Researcher: The site on flagellar protein FliT, from a Verrucomicrobiota bacterium, is a helical surface that mixes hydrophobic side chains with amides and charges of both signs. How does an antibody Fv cover the greasy parts while finding partners for the polar ones?

The target, possibly a single domain of the protein, is: MSAKQNLLNAYESWEQLTQREGAAITRSDWVGVSECQKNKQELQRQIINLTDAARAESVEAGVETKRFDTDLRQIVNRLIALENSNSELISERRQTAELQRAELDQTSRNLRRMQKSYVQPATAVWQSYS

The starting Fv is: VH: EVKLQESGGGLVQPGGSLKLSCATSGFSFNNYMMYWVRQTPEKRLEWVAYIILMINLIYYPDTVKGRFTISRDNAKNTLYLQMSRLKSEDTAMYYCARDQGLGRIDYWGQGTTVTVSS VL: DIVLTQSPSSLSASLGDTITITCHASQNVKDWLSWYQQKPGNIPKLLIYKASSLGTGVPSRFSGSGSGTGFTLTISSLQPEDIATYYCQQNYYPEDTFGGGTKLEIK

Predicted complex (target, then binder):
């Protein structure tokens, strides 16, 4: 299979992983998100190597460098948009989680205060360390 | 908050060299396509380099190819433009800019002025 | 090389007017055309991408149309803050070409 075809297949795989990652973010499947990101890191390395090979192949075949670069530009424009959509979605989910964690922390502090006010002096030492 | 801040501009003689920096914050630097765009005294906008950071894919127009080099430091979230063999035609305000994909250059820095004169 | 030719180069209009600015590409750029606004003393701001899609936070009185080689930016209900120079940009080819700009003034 040509280097150009291998490169196109790698970008297709990256797009599919990025779409899967987006779905995982939406359902808060953070294990799934991490797996997608890990797979994309390896794919990024492959794409860098394949790009050099595919460009060299185009030159040998007499294909204009401009046409090859135009094809890449269109693919990358779409892929960057998908990546940035996921980044915005993660940022929104992180902000929501921080607000929920702050509420839980305040509730935990309130419960500890109430617990201390009910504790009799004879048991205070045991319950005072947590 | 997305921030882009250029620095390193100044007055330089023809044939001289200058290195511009663009410090970035507030976004996942490596996920974007980054530009250097210049605005001439005649108010024309001219692209002078871009990099698709995820795959290290770099382009230059013929007017600067071989004289300008775009680079980055991912650890510092910083973009650079090394300019060499400067000409009077390179006099401009140089902007660092981010492309969000689909041709969306959505954030621009304030720019740094490069003046090339005898 | 791709040349983008904007028309007119300058334009004077009244508040509340509807105005149009055109951008002609010397080669087919499909719908990969963006429009930018640069107010006096300010940096450029994205208005339109992919020929007709509004940028974030851009008022709906701005609209874009066209494909191939002919593109139009329309500003309806002209406001004082619309005083600016407007630029088109193609991003279909690797050479990210900008148009020469259209300066809008309000009389």
């Amino acid at each position: 299979m040509s280097a150009k075809q291998n490169l196109l297949n790698a970008y297709e795989s990256w797009e599919q992983l990025t779409q899967r990652e987006g779905a995982a973010i939406t359902r808060s499947d953070w294990v799934g998100v991490s797996e997608c990101q890990k797979n994309k890191q390896e794919l990024q390395r492959q794409i860098i190597n394949l790009t050099d090979a595919a460009r060299a192949e185009s030159v040998e075949a007499g294909v204009e460098t401009k046409r090859f670069d135009t094809d890449l530009r269109q693919i990358v424009n779409r892929l960057i948009a998908l990546e940035n959509s996921n980044s915005e979605l993660i940022s929104e989910r992180r902000q929501t989680a921080e607000l929920q964690r702050a509420e839980l922390d305040q509730t935990s502090r309130n419960l500890r205060r109430m617990q201390k006010s009910y504790v009799q002096p004879a048991t205070a030492v045991w319950q005072s360390y947590s | 908050e997305v921030k882009l801040q250029e620095s390193g501009g100044g007055l330089v003689q023809p044939g001289g060299s200058l290195k511009l920096s663009c410090a970035t914050s507030g976004f996942s630097f490596n996920n974007y396509m980054m530009y250097w765009v210049r605005q001439t005294p005649e108010k024309r906008l001219e692209w002078v380099a871009y990099i698709i950071l995820m795959i290290n894919l770099i382009y230059y127009p013929d007017t600067v190819k071989g004289r300008f080099t775009i680079s980055r430091d991912n650890a510092k979230n910083t973009l650079y433009l090394q300019m060499s063999r400067l000409k009077s035609e390179d006099t401009a305000m140089y902007y660092c800019a981010r492309d969000q994909g689909l041709g969306r250059i959505d954030y621009w820095g304030q720019g740094t002025t490069v003046t090339v004169s005898s | 090389d791709i040349v983008l030719t904007q028309s007119p180069s300058s334009l004077s209009a009244s508040l509340g007017d509807t105005i149009t600015i055109t951008c002609h590409a010397s080669q087919n750029v499909k719908d990969w055309l963006s429009w930018y606004q640069q107010k006096p003393g300010n940096i450029p701001k994205l208005l339109i991408y992919k020929a007709s899609s509004l940028g974030t936070g851009v008022p709906s009185r701005f609209s874009g149309s066209g494909s191939g080689t002919g593109f139009t930016l329309t500003i309806s209900s002209l406001q004082p803050e619309d005083i600016a120079t407007y630029y088109c940009q193609q991003n279909y080819y690797p050479e990210d070409t900008f148009g020469g700009g259209t300066k809008l003034e309000i009389k």

Modeller: Every structure here is computed, and every gain, loss or lack of change is an estimate, with nothing measured. Numbering runs sequentially along each chain. Each variant is built on the best design so far, the reference, and compared with it.

Researcher: What does light-chain P94S do? The proline, in CDR-L3, rests against target D69 and T70.

Modeller: Predicted binding is stronger, and this becomes the reference. Serine keeps the D69 contact and gives up T70. Next door, the light-chain Y93 backbone gains a hydrogen bond to target R73, while heavy-chain Y50 settles against R73 and heavy-chain Y59 bonds to target R55. Removing the proline ring may free the loop to fit better.

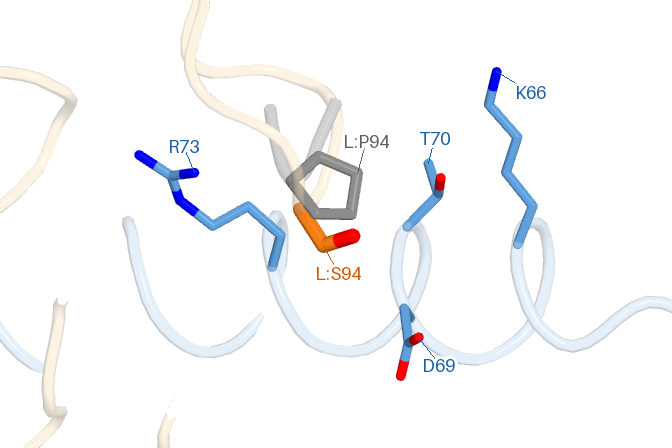
Light-chain P94S, with the old side chain gray, the new one orange, and target K66, D69, T70 and R73 blue. These views use one predicted model apiece and draw its polar contacts as dashes; the text goes by what most predictions agree on, which may be fewer bonds.

Researcher: What about heavy-chain M33I/G101L with light-chain D96W? M33 lies against target R73 and I80, G101 grazes N77, I80 and A81, and D96 forms a salt bridge with R73.

Modeller: The combination is predicted to be severely damaging. No reliable bound arrangement emerges, so there are no new contacts to read. Losing the carboxylate or crowding the glycine's position could each be responsible.

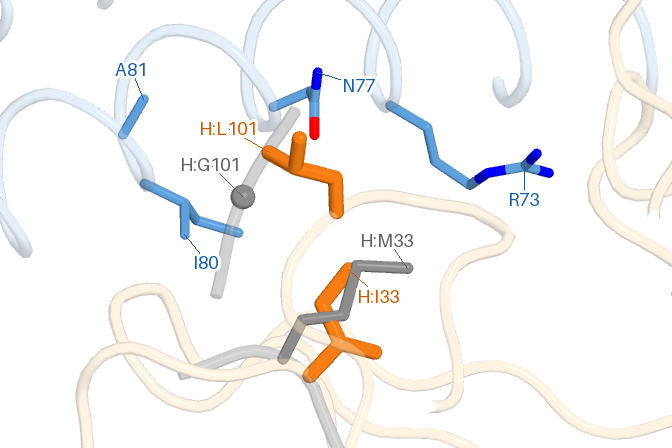
Heavy-chain G101L and M33I beside target R73, N77, I80 and A81.

Researcher: And heavy-chain G101F alone, at that CDR-H3 glycine skimming the target helix?

Modeller: It underperforms badly in silico, again without a dependable placement. A substitution here is therefore enough to upset the model. Both leucine and phenylalanine may be too large for the gap, or the loop may need glycine's backbone freedom.

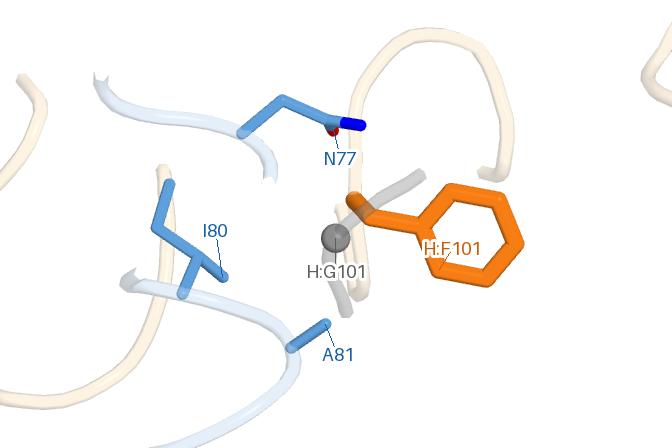
Heavy-chain G101F beside target N77, I80 and A81.

Researcher: How does heavy-chain L57E with light-chain N91S fare? L57, in CDR-H2, touches target L72, and the N91 backbone hydrogen-bonds to target N77.

Modeller: Predicted affinity increases, and both substitutions enter the reference. E57 forms a salt bridge with target R55, though it also sits near the like charge of D52. S91 preserves the backbone bond. Heavy-chain M54 gains target L79, while heavy-chain I52 loses I80 and heavy-chain Q100 loses its backbone bond to N84. The salt bridge is a plausible cause, but neither substitution is tested alone.

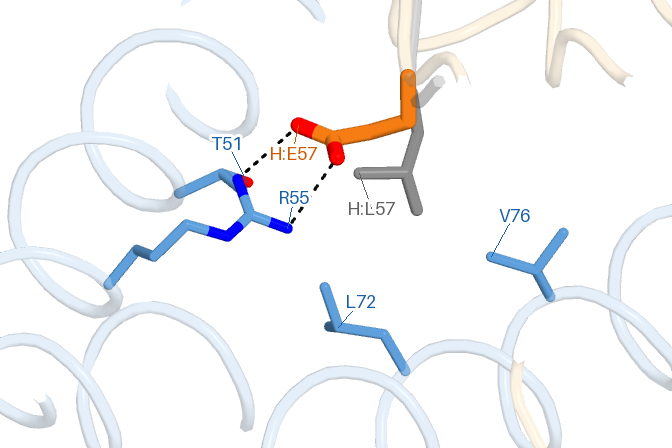
Heavy-chain L57E among target T51, R55, L72 and V76.

Researcher: Take heavy-chain R104Y with light-chain S94W. R104 only brushes target A81, and S94 contacts D69.

Modeller: Predicted binding is much weaker. Y104 finds no lasting contact. W94 reaches target K66 and D69, with backbone bonds to T70 and R73, but heavy-chain M33 and Y50 lose their hold on R73, and heavy-chain L102 loses its backbone-to-backbone bond with N77. The large indole may win local contacts by displacing central ones.

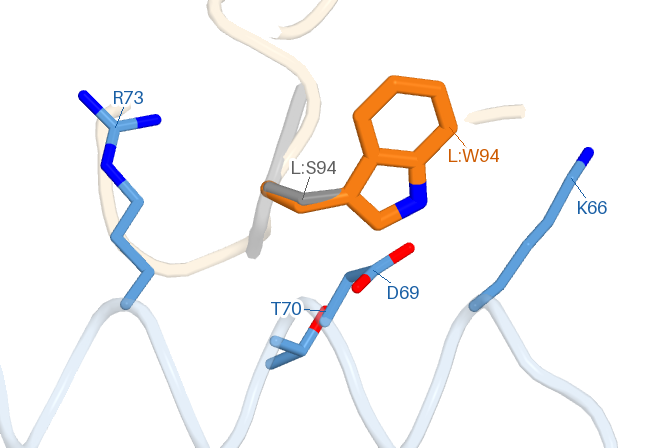
Light-chain S94W beside target K66, D69, T70 and R73.

Researcher: What happens with heavy-chain Y35P/R104F and light-chain Y92F? Y35 hydrogen-bonds to target R73, R104 is just within reach of A81, and Y92 lies over T70 and Q74, bonding to the latter.

Modeller: This variant is predicted to be very harmful. Neither P35 nor F104 holds onto the target, while F92 stays against Q74 with a backbone bond. Heavy-chain Y50 loses its bond to R73, and heavy-chain M33 loses R73 and I80. I suspect the proline, which removes a hydroxyl and may distort its strand, but the blame cannot be separated.

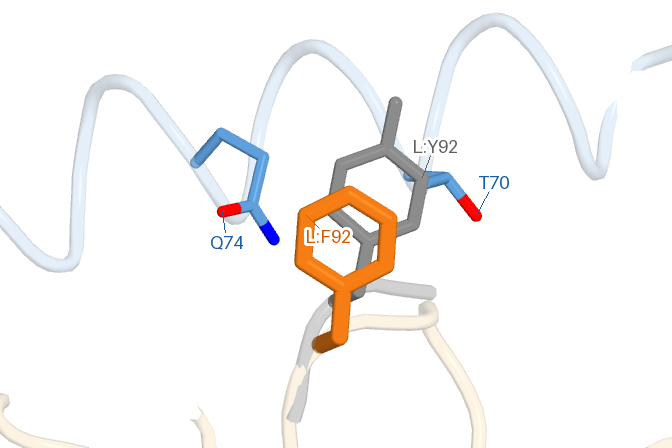
Light-chain Y92F beside target T70 and Q74.

Researcher: Consider heavy-chain Y35W/I55M/E57N. Y35 bonds to target R73, I55 nestles against Y11 and I47, and E57 pairs with R55.

Modeller: Predicted affinity decreases sharply. W35 touches R73 without the hydrogen bond, M55 keeps only Y11, and uncharged N57 makes just glancing contact with T51, R55 and L72. Each position gives up an interaction, so the losses may add up.

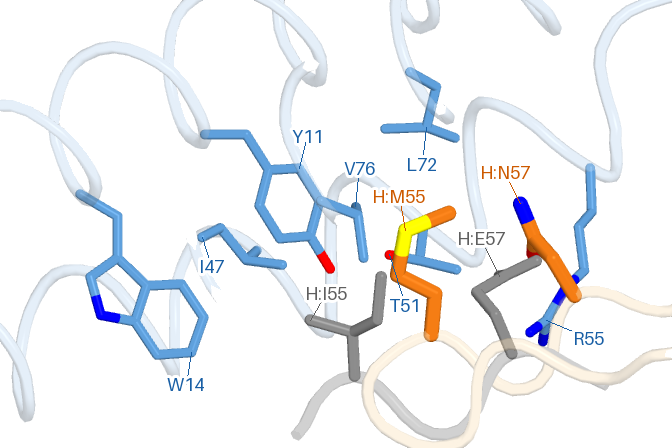
Heavy-chain I55M and E57N among target Y11, W14, I47, T51, R55, L72 and V76.

Researcher: And heavy-chain Y50I/E57G? Y50 both leans on and hydrogen-bonds to target R73, while E57 has its bridge to R55.

Modeller: The pair underperforms by a wide margin in silico. I50 hardly reaches R73, and G57 has no persistent contact. Two target arginines lose polar partners at once, which probably explains the drop, though their shares are unknown.

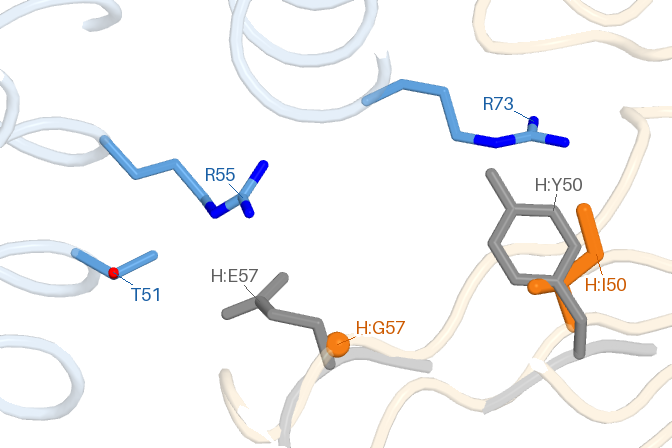
Heavy-chain E57G and Y50I near target T51, R55 and R73.

Researcher: What of heavy-chain Y32R with light-chain Y92R? Y32, in CDR-H1, touches and bonds to target N84, and Y92 covers T70 and Q74.

Modeller: These are predicted to be tolerated, with no clear gain, so the reference stays. R32 keeps the N84 interactions and adds a hydrogen bond to target S87, whereas R92 only skims T70, R73 and Q74. Either the effects cancel or neither tyrosine matters much.

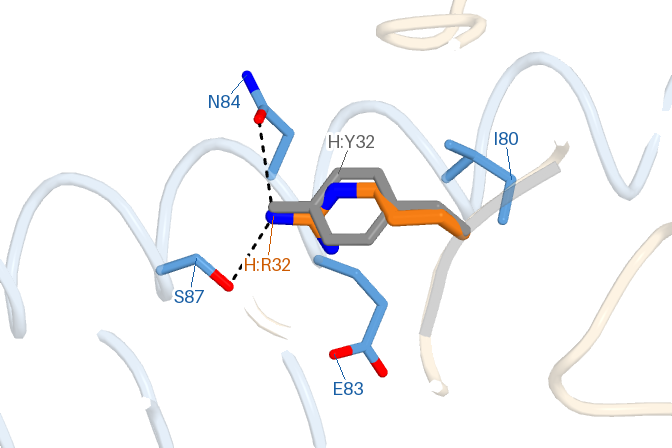
Heavy-chain Y32R beside target I80, E83, N84 and S87.

Researcher: How about heavy-chain Y32A/M54L/Q100R? Y32 and Q100 both contact target N84. M54 sits against W14, L79 and E83, with a backbone bond to Q44.

Modeller: The set is predicted to be advantageous and becomes the reference. R100 forms a salt bridge with target E88 and restores the backbone bond to N84. L54 retains W14, L79 and Q44 but leaves E83. A32 merely grazes I80, and heavy-chain M33 loses R73. The new charge pair and leucine's fit among hydrophobic neighbours may both help, though no variant isolates either.

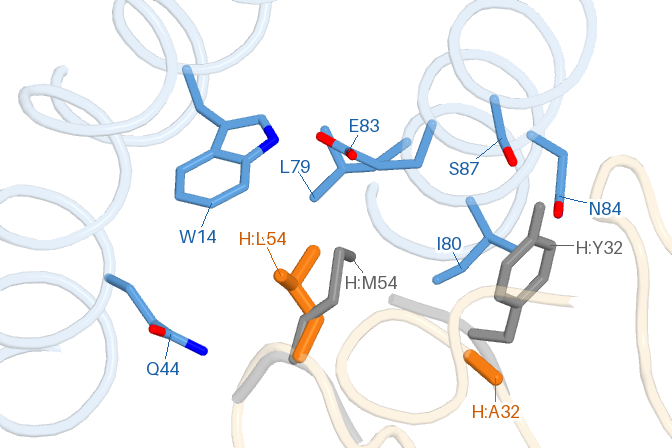
Heavy-chain M54L and Y32A with target W14, Q44, L79, I80, E83, N84 and S87.

Researcher: What does heavy-chain M33F/R104G bring? M33 now rests on target I80, and R104 still brushes A81.

Modeller: Predicted affinity is essentially unchanged, and neither is kept. F33 spreads across target R73, V76, N77 and I80, while G104 has no stable contact. Heavy-chain Y59 loses its bond to R55, and heavy-chain L102 loses R78 and its backbone-to-backbone bond with N77. Those losses may offset the ring's wider coverage.

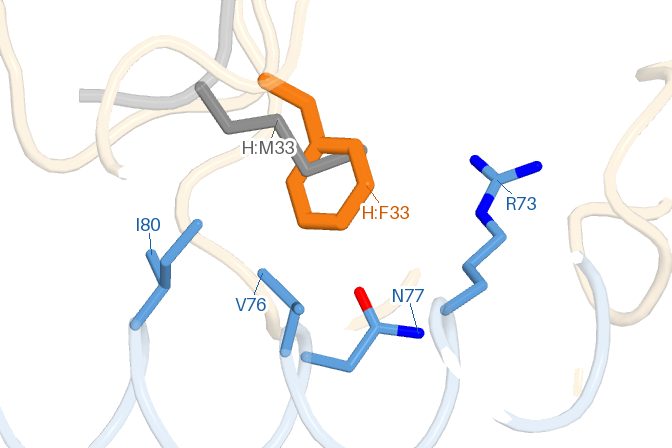
Heavy-chain M33F beside target R73, V76, N77 and I80.

Researcher: And heavy-chain M34L with light-chain G55H, where neither original residue consistently meets the target?

Modeller: They are predicted to be harmless but no improvement, so the reference holds. The replacements also stay out of contact, presumably leaving the interface undisturbed.

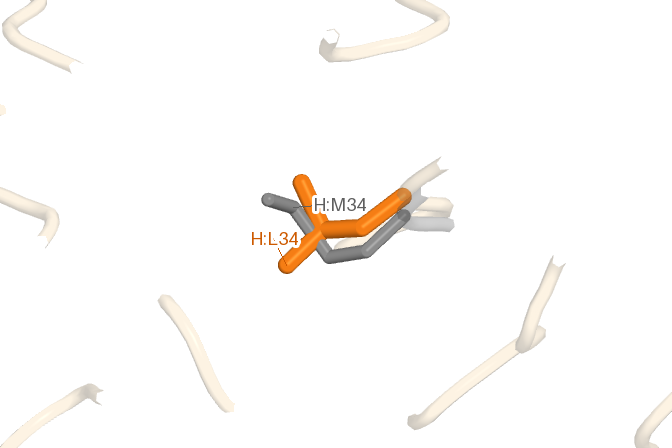
Heavy-chain M34L, with no target residue close enough to draw.

Researcher: What about heavy-chain I58K? This CDR-H2 isoleucine has no regular target contact.

Modeller: It performs about level with the reference in silico and is not adopted. The lysine finds no partner either. Although both flanking residues engage the target, this side chain probably points away.

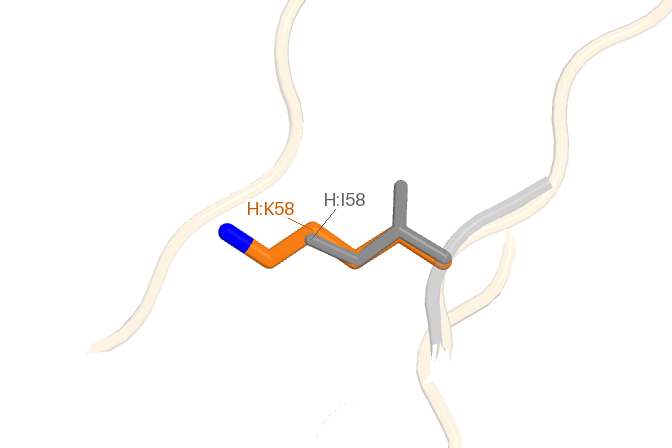
Heavy-chain I58K, with no target residue near enough to show.

Researcher: Suppose heavy-chain M33F/I58K comes with light-chain V29I. M33 touches target I80, and the other two lack steady contacts.

Modeller: Predicted binding stays about the same, as does the reference. K58 and I29 remain off the target. F33 again spans R73, V76, N77 and I80, and again the same Y59 and L102 bonds disappear, this time with heavy-chain Y50's bond to R73. The repetition suggests that phenylalanine trades one set of contacts for another.

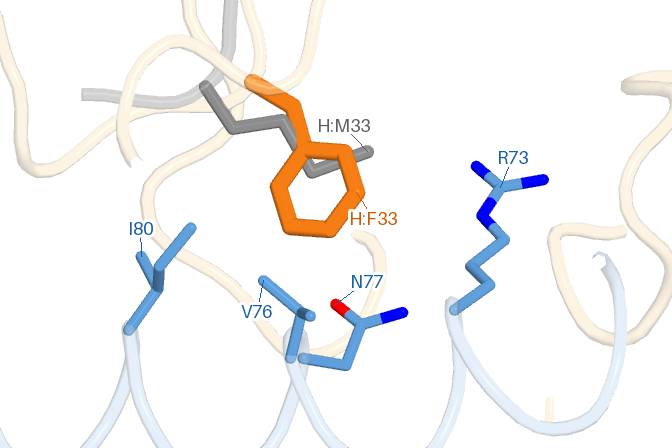
Heavy-chain M33F with target R73, V76, N77 and I80.

Researcher: What comes of heavy-chain I52L? The isoleucine, in CDR-H2, sits against target V76.

Modeller: Predicted affinity decreases, so isoleucine stays. Leucine still touches V76, but heavy-chain L54 loses target L79, Y59 loses its bond to R55, and L102 loses R78, despite some new contacts with R73. Moving the side chain's branch point may shift the surrounding fit.

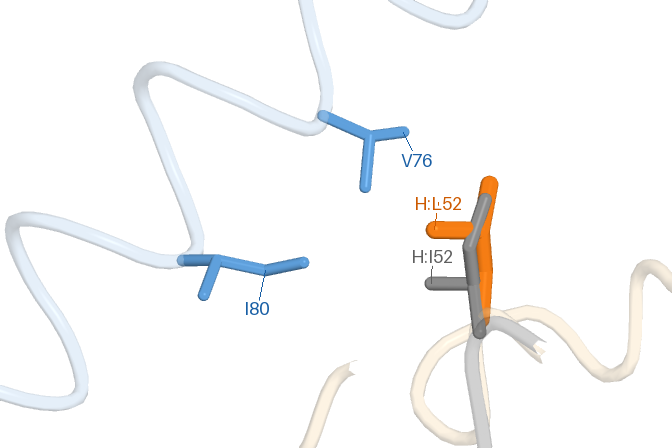
Heavy-chain I52L beside target V76 and I80.

Researcher: Which design comes out best overall?

Modeller: The one carrying heavy-chain Y32A/M54L/L57E/Q100R and light-chain N91S/P94S. It far outperforms the start in silico, and its interface is predicted with confidence.

Its sequence is: VH: EVKLQESGGGLVQPGGSLKLSCATSGFSFNNAMMYWVRQTPEKRLEWVAYIILLINEIYYPDTVKGRFTISRDNAKNTLYLQMSRLKSEDTAMYYCARDRGLGRIDYWGQGTTVTVSS VL: DIVLTQSPSSLSASLGDTITITCHASQNVKDWLSWYQQKPGNIPKLLIYKASSLGTGVPSRFSGSGSGTGFTLTISSLQPEDIATYYCQQSYYSEDTFGGGTKLEIK

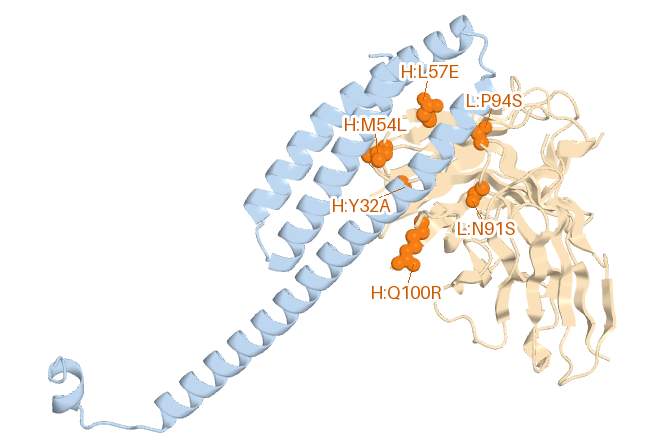
The whole final complex, with the target pale blue, the binder pale orange, and side chains that differ from the start as orange spheres.

Researcher: So what does this target want from a binder?

Modeller: The predictions favor surrounding target R73 with polar partners: tyrosines at heavy-chain 35 and 50 and aspartate at light-chain 96. Further out they favor complementary charges, with heavy-chain E57 facing R55, heavy-chain R100 facing E88, and light-chain E95 facing K66.

The hydrophobic patch suits aliphatic heavy-chain residues: I52 on target V76, L54 on W14 and L79, and I55 on Y11 and I47. Target N77 takes backbone bonds from heavy-chain L102 and light-chain S91.

The models prefer glycine at heavy-chain 101 and serine at light-chain 94. Avoid bulk at the former, and probably the latter. Also avoid leucine at heavy-chain 52, and combinations that strip partners from target R73 or R55. Wider contact at one position may bring nothing if it costs hydrogen bonds elsewhere.